Q: The target is a winged helix-turn-helix domain-containing protein from Burkholderiales: MTTPDDKRKALASILAAHPGNSCTVQCVRIRAALSQFSLTTFEAMRQLDVYDPRARVLQLRNAGESITTTWTRIATESGDLHRVGVYVLATGAPR

The starting binder is a nanobody: EVQLVESGGGVVQPGGSLRLSCAASGFTFSSFWMYWYRQAAGIERELIATISTGGIGFYVDSVKGRFTISRDNSENTMYLQMNSLRAEDTGLYYCARADLSNVGGLYWGQGTLVTVSS

Folding the sequences together gives this model.
Amino acid sequence: MTTPDDKRKALASILAAHPGNSCTVQCVRIRAALSQFSLTTFEAMRQLDVYDPRARVLQLRNAGESITTTWTRIATESGDLHRVGVYVLATGAPR
Amino acid sequence: EVQLVESGGGVVQPGGSLRLSCAASGFTFSSFWMYWYRQAAGIERELIATISTGGIGFYVDSVKGRFTISRDNSENTMYLQMNSLRAEDTGLYYCARADLSNVGGLYWGQGTLVTVSS
Repeated sequence: MTTPDDKRKALASILAAHPGNSCTVQCVRIRAALSQFSLTTFEAMRQLDVYDPRARVLQLRNAGESITTTWTRIATESGDLHRVGVYVLATGAPR
Repeated sequence: EVQLVESGGGVVQPGGSLRLSCAASGFTFSSFWMYWYRQAAGIERELIATISTGGIGFYVDSVKGRFTISRDNSENTMYLQMNSLRAEDTGLYYCARADLSNVGGLYWGQGTLVTVSS
């Protein structure tokens, strides 16, 4: 449904709408993204300006959000496989 | 039509307290995270607190320990209890909700003015 370019544009819009560096604002950005699509740790760091996505996701889980971590593998430039965390909000979750 | 109506603003002395309300209509209130923002003169709006659908509040550092966000899903109302108010808390306070048709966008209320001065 969503193309990679559409996702990149959506993440940029979320960052622009919720500026700032506080942990609370970073949680808000992650939650907004997860309501639309899955989110890798790389996307959270690079496109949502989230320093520690794992810590922010823990805060969201403690607030009652049903966020699942899945894993995928991405080849590095050296050819090694690197595991990348992918966050997914449960189907039917609140907006 | 989504409507958010803030109330409860006023003039208080430093150290005082105010309770803001945000009456919501036109959507399933219990299904949305809600937000409080504030805007001081000459400054962009800033997020100060947000609340999950289950009532768990998140706060920026400048208000932690002084402000408490809460919600009553049966009354479609969100609250902000503001204690130990300081001059820098002066501003227009807005409630907000995500605009699902416009990623990253927010629906805003009209704002309620809080003035902290002696």

How does it sit?

A: With each chain numbered sequentially, binder W33 lies against target R31, L60 and E65. CDR2 meets target T24, Q59, A63 and P94, CDR3 covers target A10, I14, H18 and Q36, and both CDR1 and CDR3 reach target R95. All structures and outcomes here are computed predictions, with no binding measured.

Q: Binder G105, in CDR3, makes no steady contact. Is G105R predicted to be the better binder?

A: No, predicted comparable. Arginine finds no partner either, so the starting design remains the incumbent.

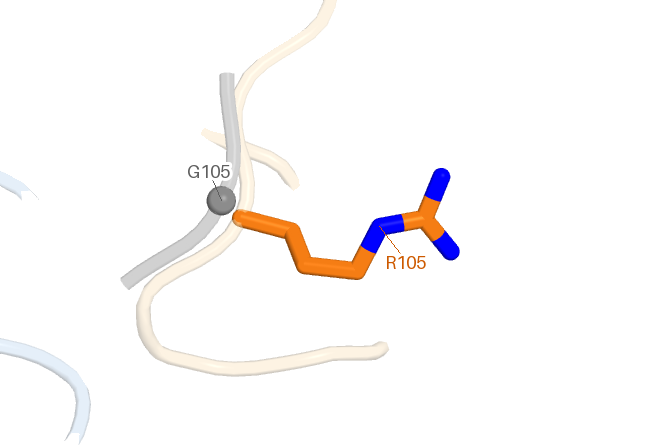
G105R, with the old residue gray and the new orange; target residues, otherwise blue, are too distant to appear. Only one of the repeated predictions is pictured each time, with dashes for its possible hydrogen bonds; the text counts only contacts that most of the models share.

Q: G54, in CDR2, also lacks a steady contact. Tell me whether G54A gains or loses affinity.

A: It gains a great deal of predicted affinity and becomes the incumbent. Alanine only grazes target A63 and G64, but binder S52 now meets target A63 and the backbone of binder G104 hydrogen-bonds to target H18, while binder T50 leaves target V28. Alanine may steady a flexible loop.

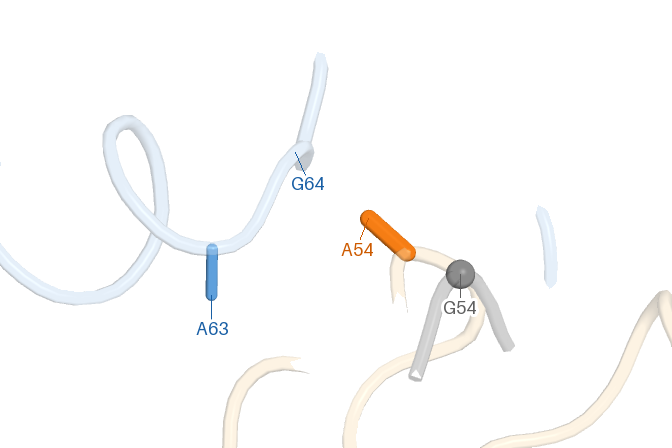
G54A beside target A63 and G64.

Q: V103, in CDR3, rests on target A10, I14 and Q36. Would V103P damage the interface?

A: No, it is predicted to benefit binding, and is kept. Proline touches the same residues, so its ring perhaps holds the loop in a suitable shape.

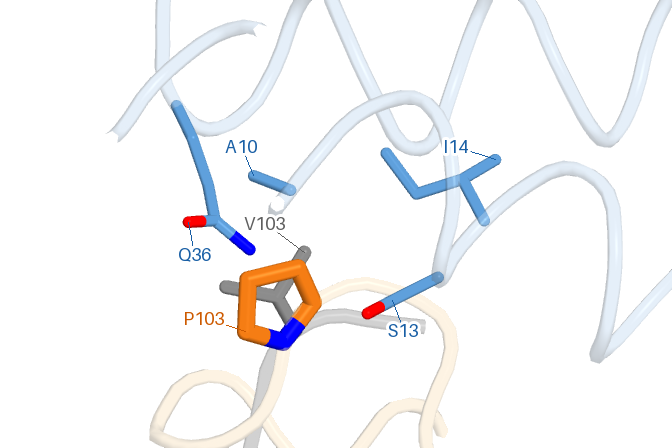
V103P with target A10, S13, I14 and Q36.

Q: Y35 in CDR1 touches target V28, and F58 in CDR2 touches target T24, C27, Q59 and A63. Is Y35W+F58R predicted better?

A: No, predicted far worse, with no reliable placement. Extra bulk or a charge on a partly nonpolar surface could be responsible, but the two are not separated.

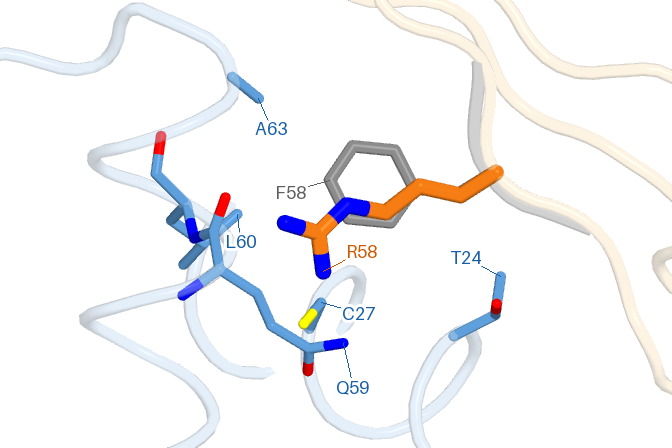
F58R laid onto the incumbent's pose, near target T24, C27, Q59 and A63.

Q: S31, in CDR1, shares a backbone hydrogen bond with target R95. Does S31R+F58L gain or lose affinity?

A: It gains predicted affinity, and both substitutions carry forward. Binder R31 keeps that bond and adds one to the backbone of target G92. The smaller L58 touches only target T24 and C27, and binder L47 also reaches that threonine. Neither substitution can take sole credit.

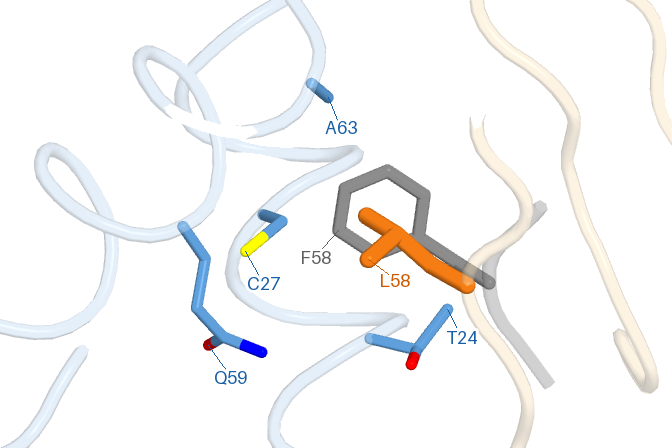
F58L with target T24, C27, Q59 and A63.

Q: N102, in CDR3, just brushes target Q36. Can you tell me whether N102R harms the interface?

A: Binding is expected to hold, and the incumbent stays. Arginine makes no lasting contact, suggesting this side chain contributes little.

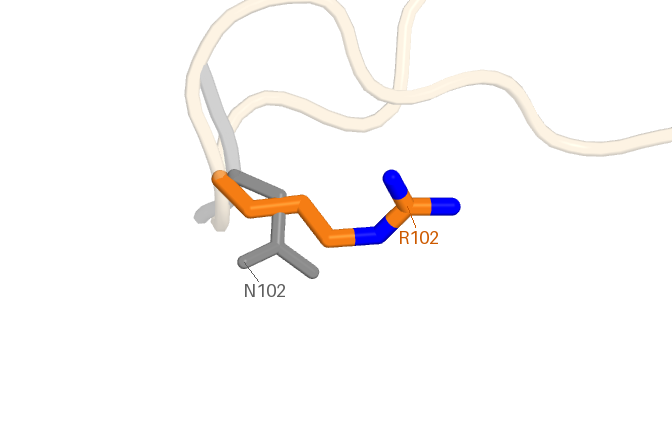
N102R, with no target residue near enough to draw.

Q: Binder P103 sits on target A10, I14 and Q36. Is P103D predicted to bind better?

A: No, predicted worse. Aspartate keeps target A10 and hydrogen-bonds to target Q36, but leaves target I14; binder R31 and L58 also lose target G92 and T24, respectively. A charge probably suits this largely nonpolar patch poorly.

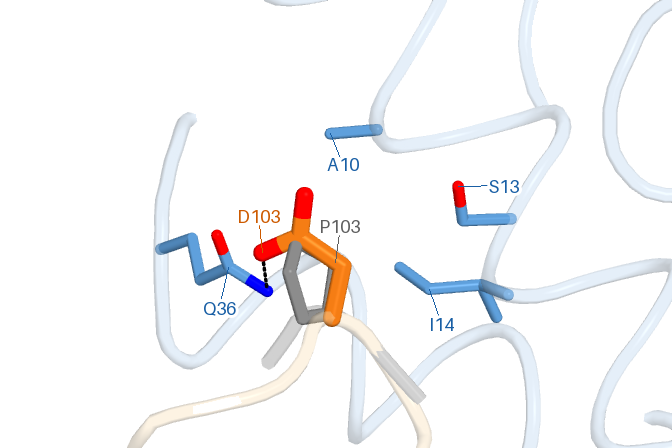
P103D with target A10, S13, I14 and Q36.

Q: I56, in CDR2, leans on target A63. Does I56V gain or lose affinity?

A: Neither; predicted affinity is about unchanged, so isoleucine stays. Valine appears large enough to cover the same alanine, though binder L58 loses target C27.

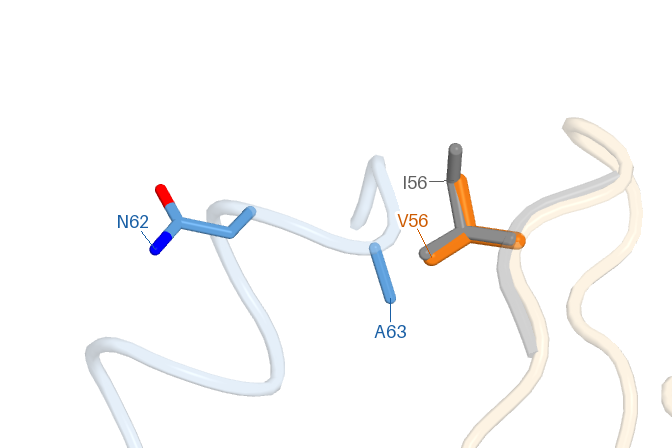
I56V beside target N62 and A63.

Q: W33, in CDR1, contacts target R31, L60, A63 and E65, hydrogen-bonding to the glutamate, while binder Y35 meets target V28. Would W33A+Y35R damage the interface?

A: Yes, predicted binding suffers severely, and the mutant has no dependable pose. Losing the broad tryptophan ring is a plausible cause, though arginine may contribute.

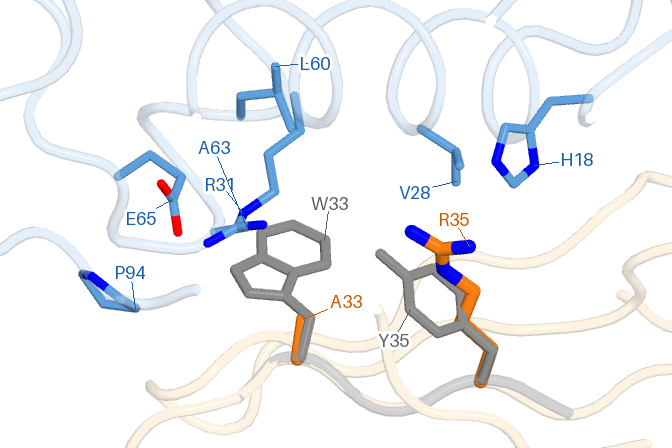
W33A+Y35R laid onto the incumbent's pose, with target residues including V28, R31, L60 and E65.

Q: F32, in CDR1, lies against target R95. Is F32I the better binder?

A: No, predicted worse. Isoleucine makes no steady contact. Binder R31 loses its hydrogen bonds and binder T53 leaves target P94, although binder T50 regains target V28. A flat ring probably supports the target's arginine better than a branched chain does.

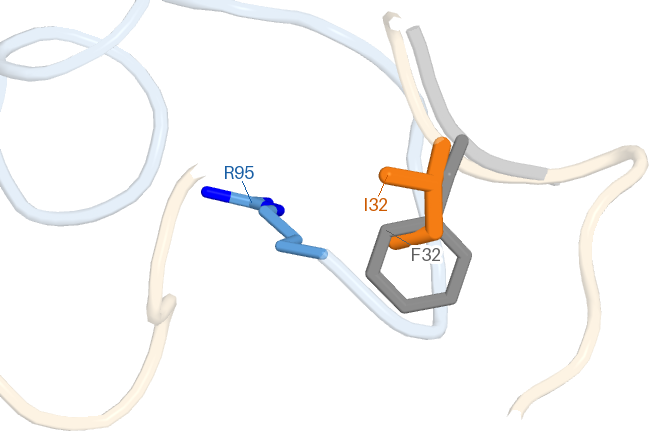
F32I beside target R95.

Q: L100, in CDR3, also touches target R95. Tell me whether L100D gains or loses affinity.

A: It loses predicted affinity. Rather than pairing with that arginine, D100 makes a backbone hydrogen bond to target Q36. Contacts with target G92 and C27 go, as does the bond from binder G104 to target H18, while binder T50 meets target V28. Leucine's packing seems more useful here than an opposite charge.

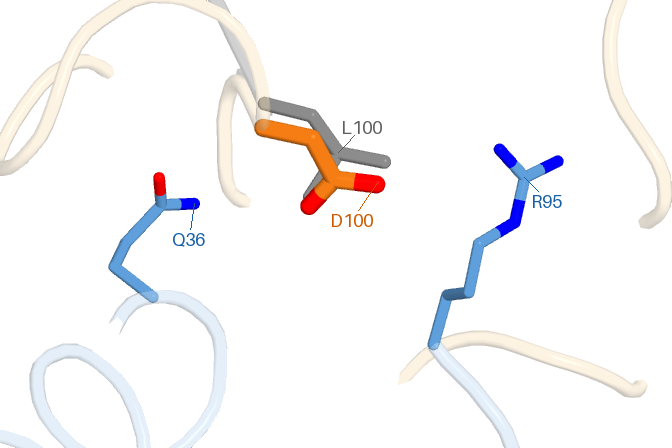
L100D with target Q36 and R95.

Q: Binder R31 bonds to the backbones of target G92 and R95. Would R31K hurt?

A: No, modelled binding holds, and the incumbent stands. Lysine keeps only the bond to target R95, and binder L58 leaves target C27. The bond to target G92 therefore looks dispensable.

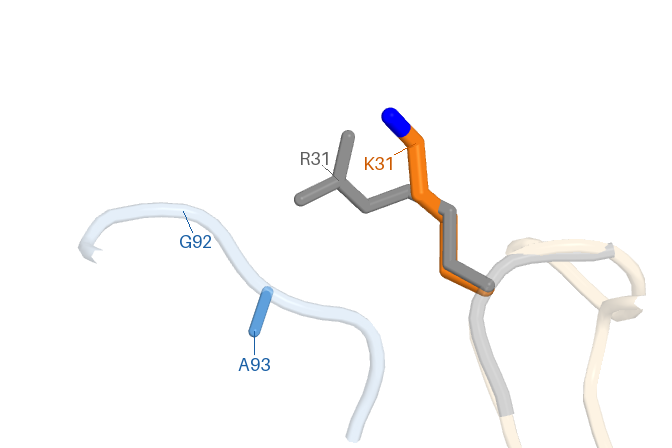
R31K near target G92 and A93.

Q: G104, in CDR3, bonds through its backbone to target H18. Is G104I predicted better?

A: No, predicted far worse. Isoleucine reaches target S13, I14 and A17, but target H18 loses its bonds to this backbone and to binder Y37. Contacts with target A10 and G92 also go. The added side chain may push the loop out of place.

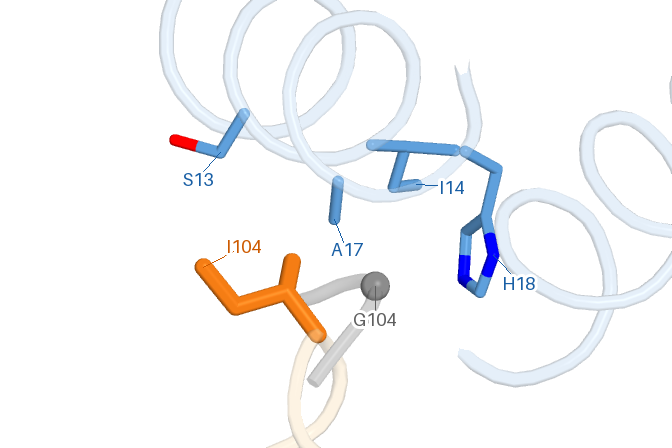
G104I with target S13, I14, A17 and H18.

Q: Binder W33 occupies its patch around target L60 and E65, while A98 in CDR3 grazes target R95. Does W33Y+A98Y gain or lose affinity?

A: It loses heavily in the prediction, and no trustworthy pose emerges. Tyrosine might replace tryptophan poorly, crowd position 98, or both.

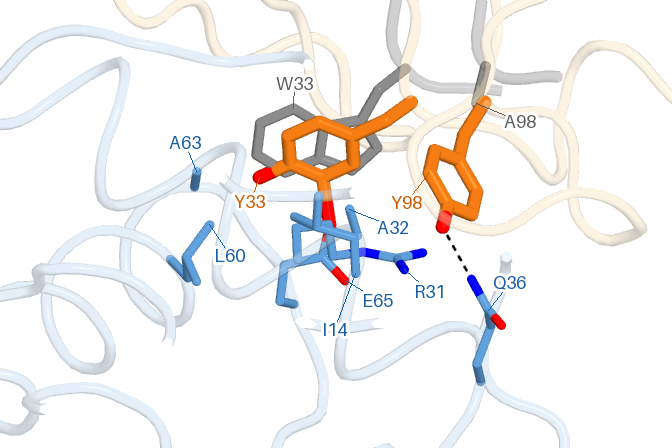
W33Y+A98Y with target residues including I14, R31, Q36, L60 and E65.

Q: Binder A54 lightly touches target A63 and G64, and binder G104 bonds to target H18. Would A54W+G104R damage the interface?

A: Yes, predicted binding suffers greatly, leaving the placement uncertain. Both substitutions put bulk where room is probably scarce.

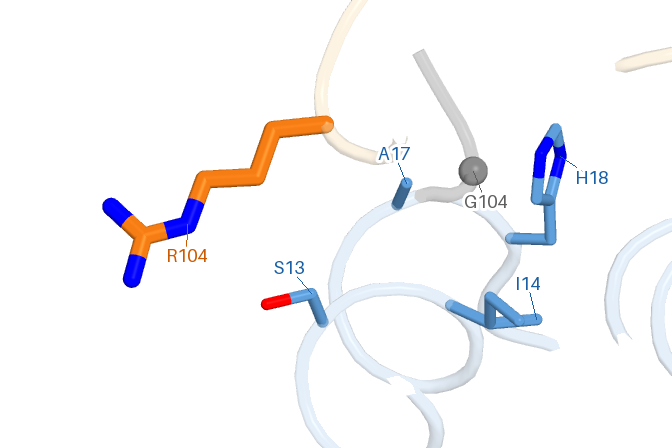
G104R laid onto the incumbent's pose, beside target S13, I14, A17 and H18.

Q: Binder F32 rests on target R95. Is F32Y predicted to bind better?

A: No, predicted comparable, so phenylalanine stays. Tyrosine preserves the contact that isoleucine loses, supporting a preference for an aromatic ring.

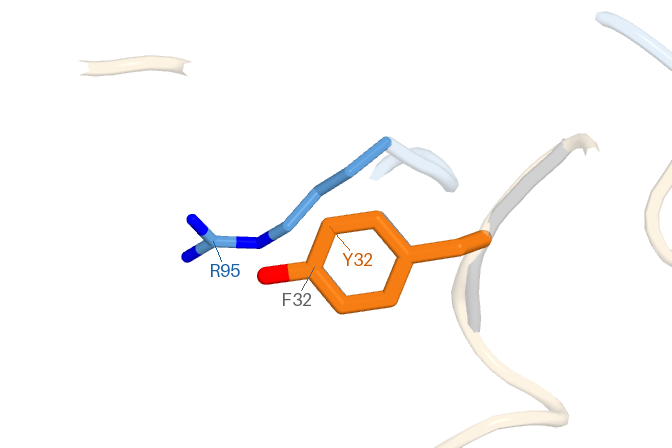
F32Y beside target R95.

Q: Given binder R31's bonds to target G92 and R95, does R31H gain or lose affinity?

A: Neither; computed affinity is much the same, and arginine stays. Histidine merely skims target P94 and R95, so neither bond seems essential.

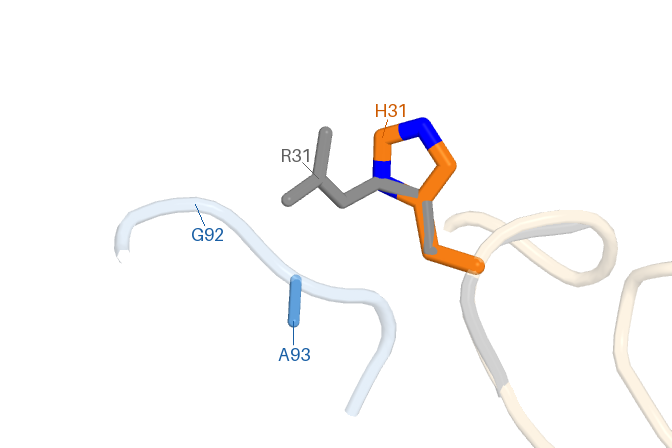
R31H near target G92 and A93.

Q: Binder Y35 covers target V28. Would Y35K damage the interface?

A: No, binding is expected to hold, without displacing the incumbent. Lysine still meets that valine, presumably through its hydrocarbon stem, though binder P103 loses target Q36.

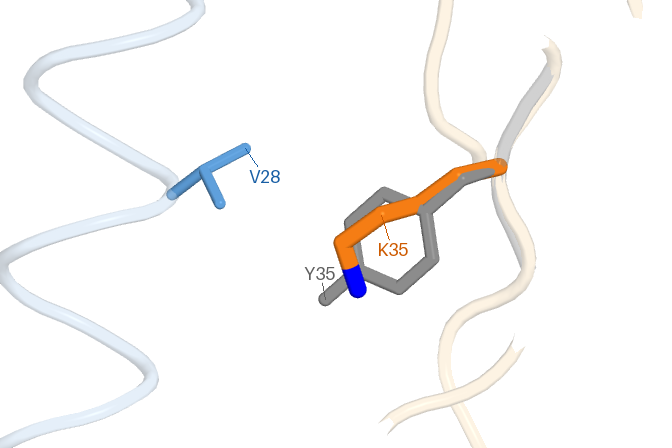
Y35K beside target V28.

Q: Binder G104 offers its backbone to target H18. Is G104M predicted better?

A: No, predicted far worse. Methionine touches target S13 but forfeits that bond, and binder R31 and L58 lose target G92 and T24, respectively. Even a flexible side chain seems too much here.

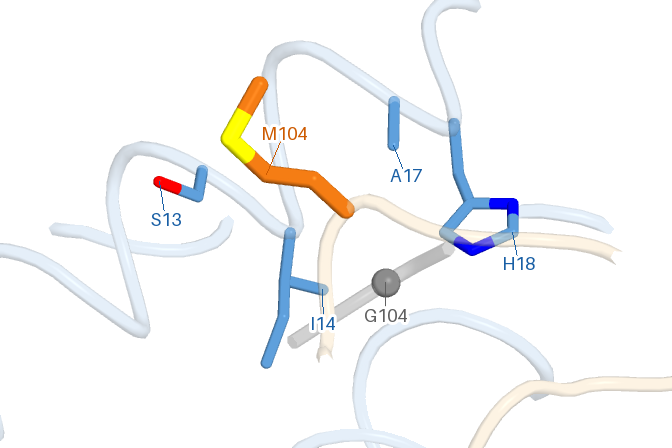
G104M with target S13, I14, A17 and H18.

Q: Which design comes out best overall?

A: The mutant S31R+G54A+F58L+V103P, predicted to bind far better than the start, with a confidently modelled interface: EVQLVESGGGVVQPGGSLRLSCAASGFTFSRFWMYWYRQAAGIERELIATISTAGIGLYVDSVKGRFTISRDNSENTMYLQMNSLRAEDTGLYYCARADLSNPGGLYWGQGTLVTVSS

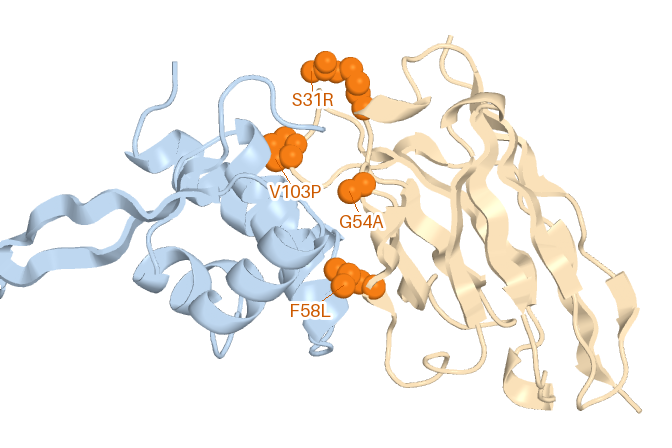
The final complex, with the target pale blue, the binder pale orange and side chains that differ from the start as orange spheres.

Q: What does this target want from a binder?

A: The predictions favor an aromatic ring at binder position 32 and leucine at 100, both against target R95. They favor alanine over glycine at 54, proline at 103 on target A10 and I14, and glycine at 104, whose backbone joins binder Y37 in bonding to target H18. Binder W33 appears central around target L60 and E65, though it changes only alongside other substitutions.

Binder R31 and L58 are favored as a pair, yet position 31 also accepts lysine or histidine. Position 35 tolerates lysine and 56 valine, while arginine at 102 or 105 adds nothing evident. The predictions argue against aspartate at 100 or 103, losing the ring at 32 and, especially, bulk at 104.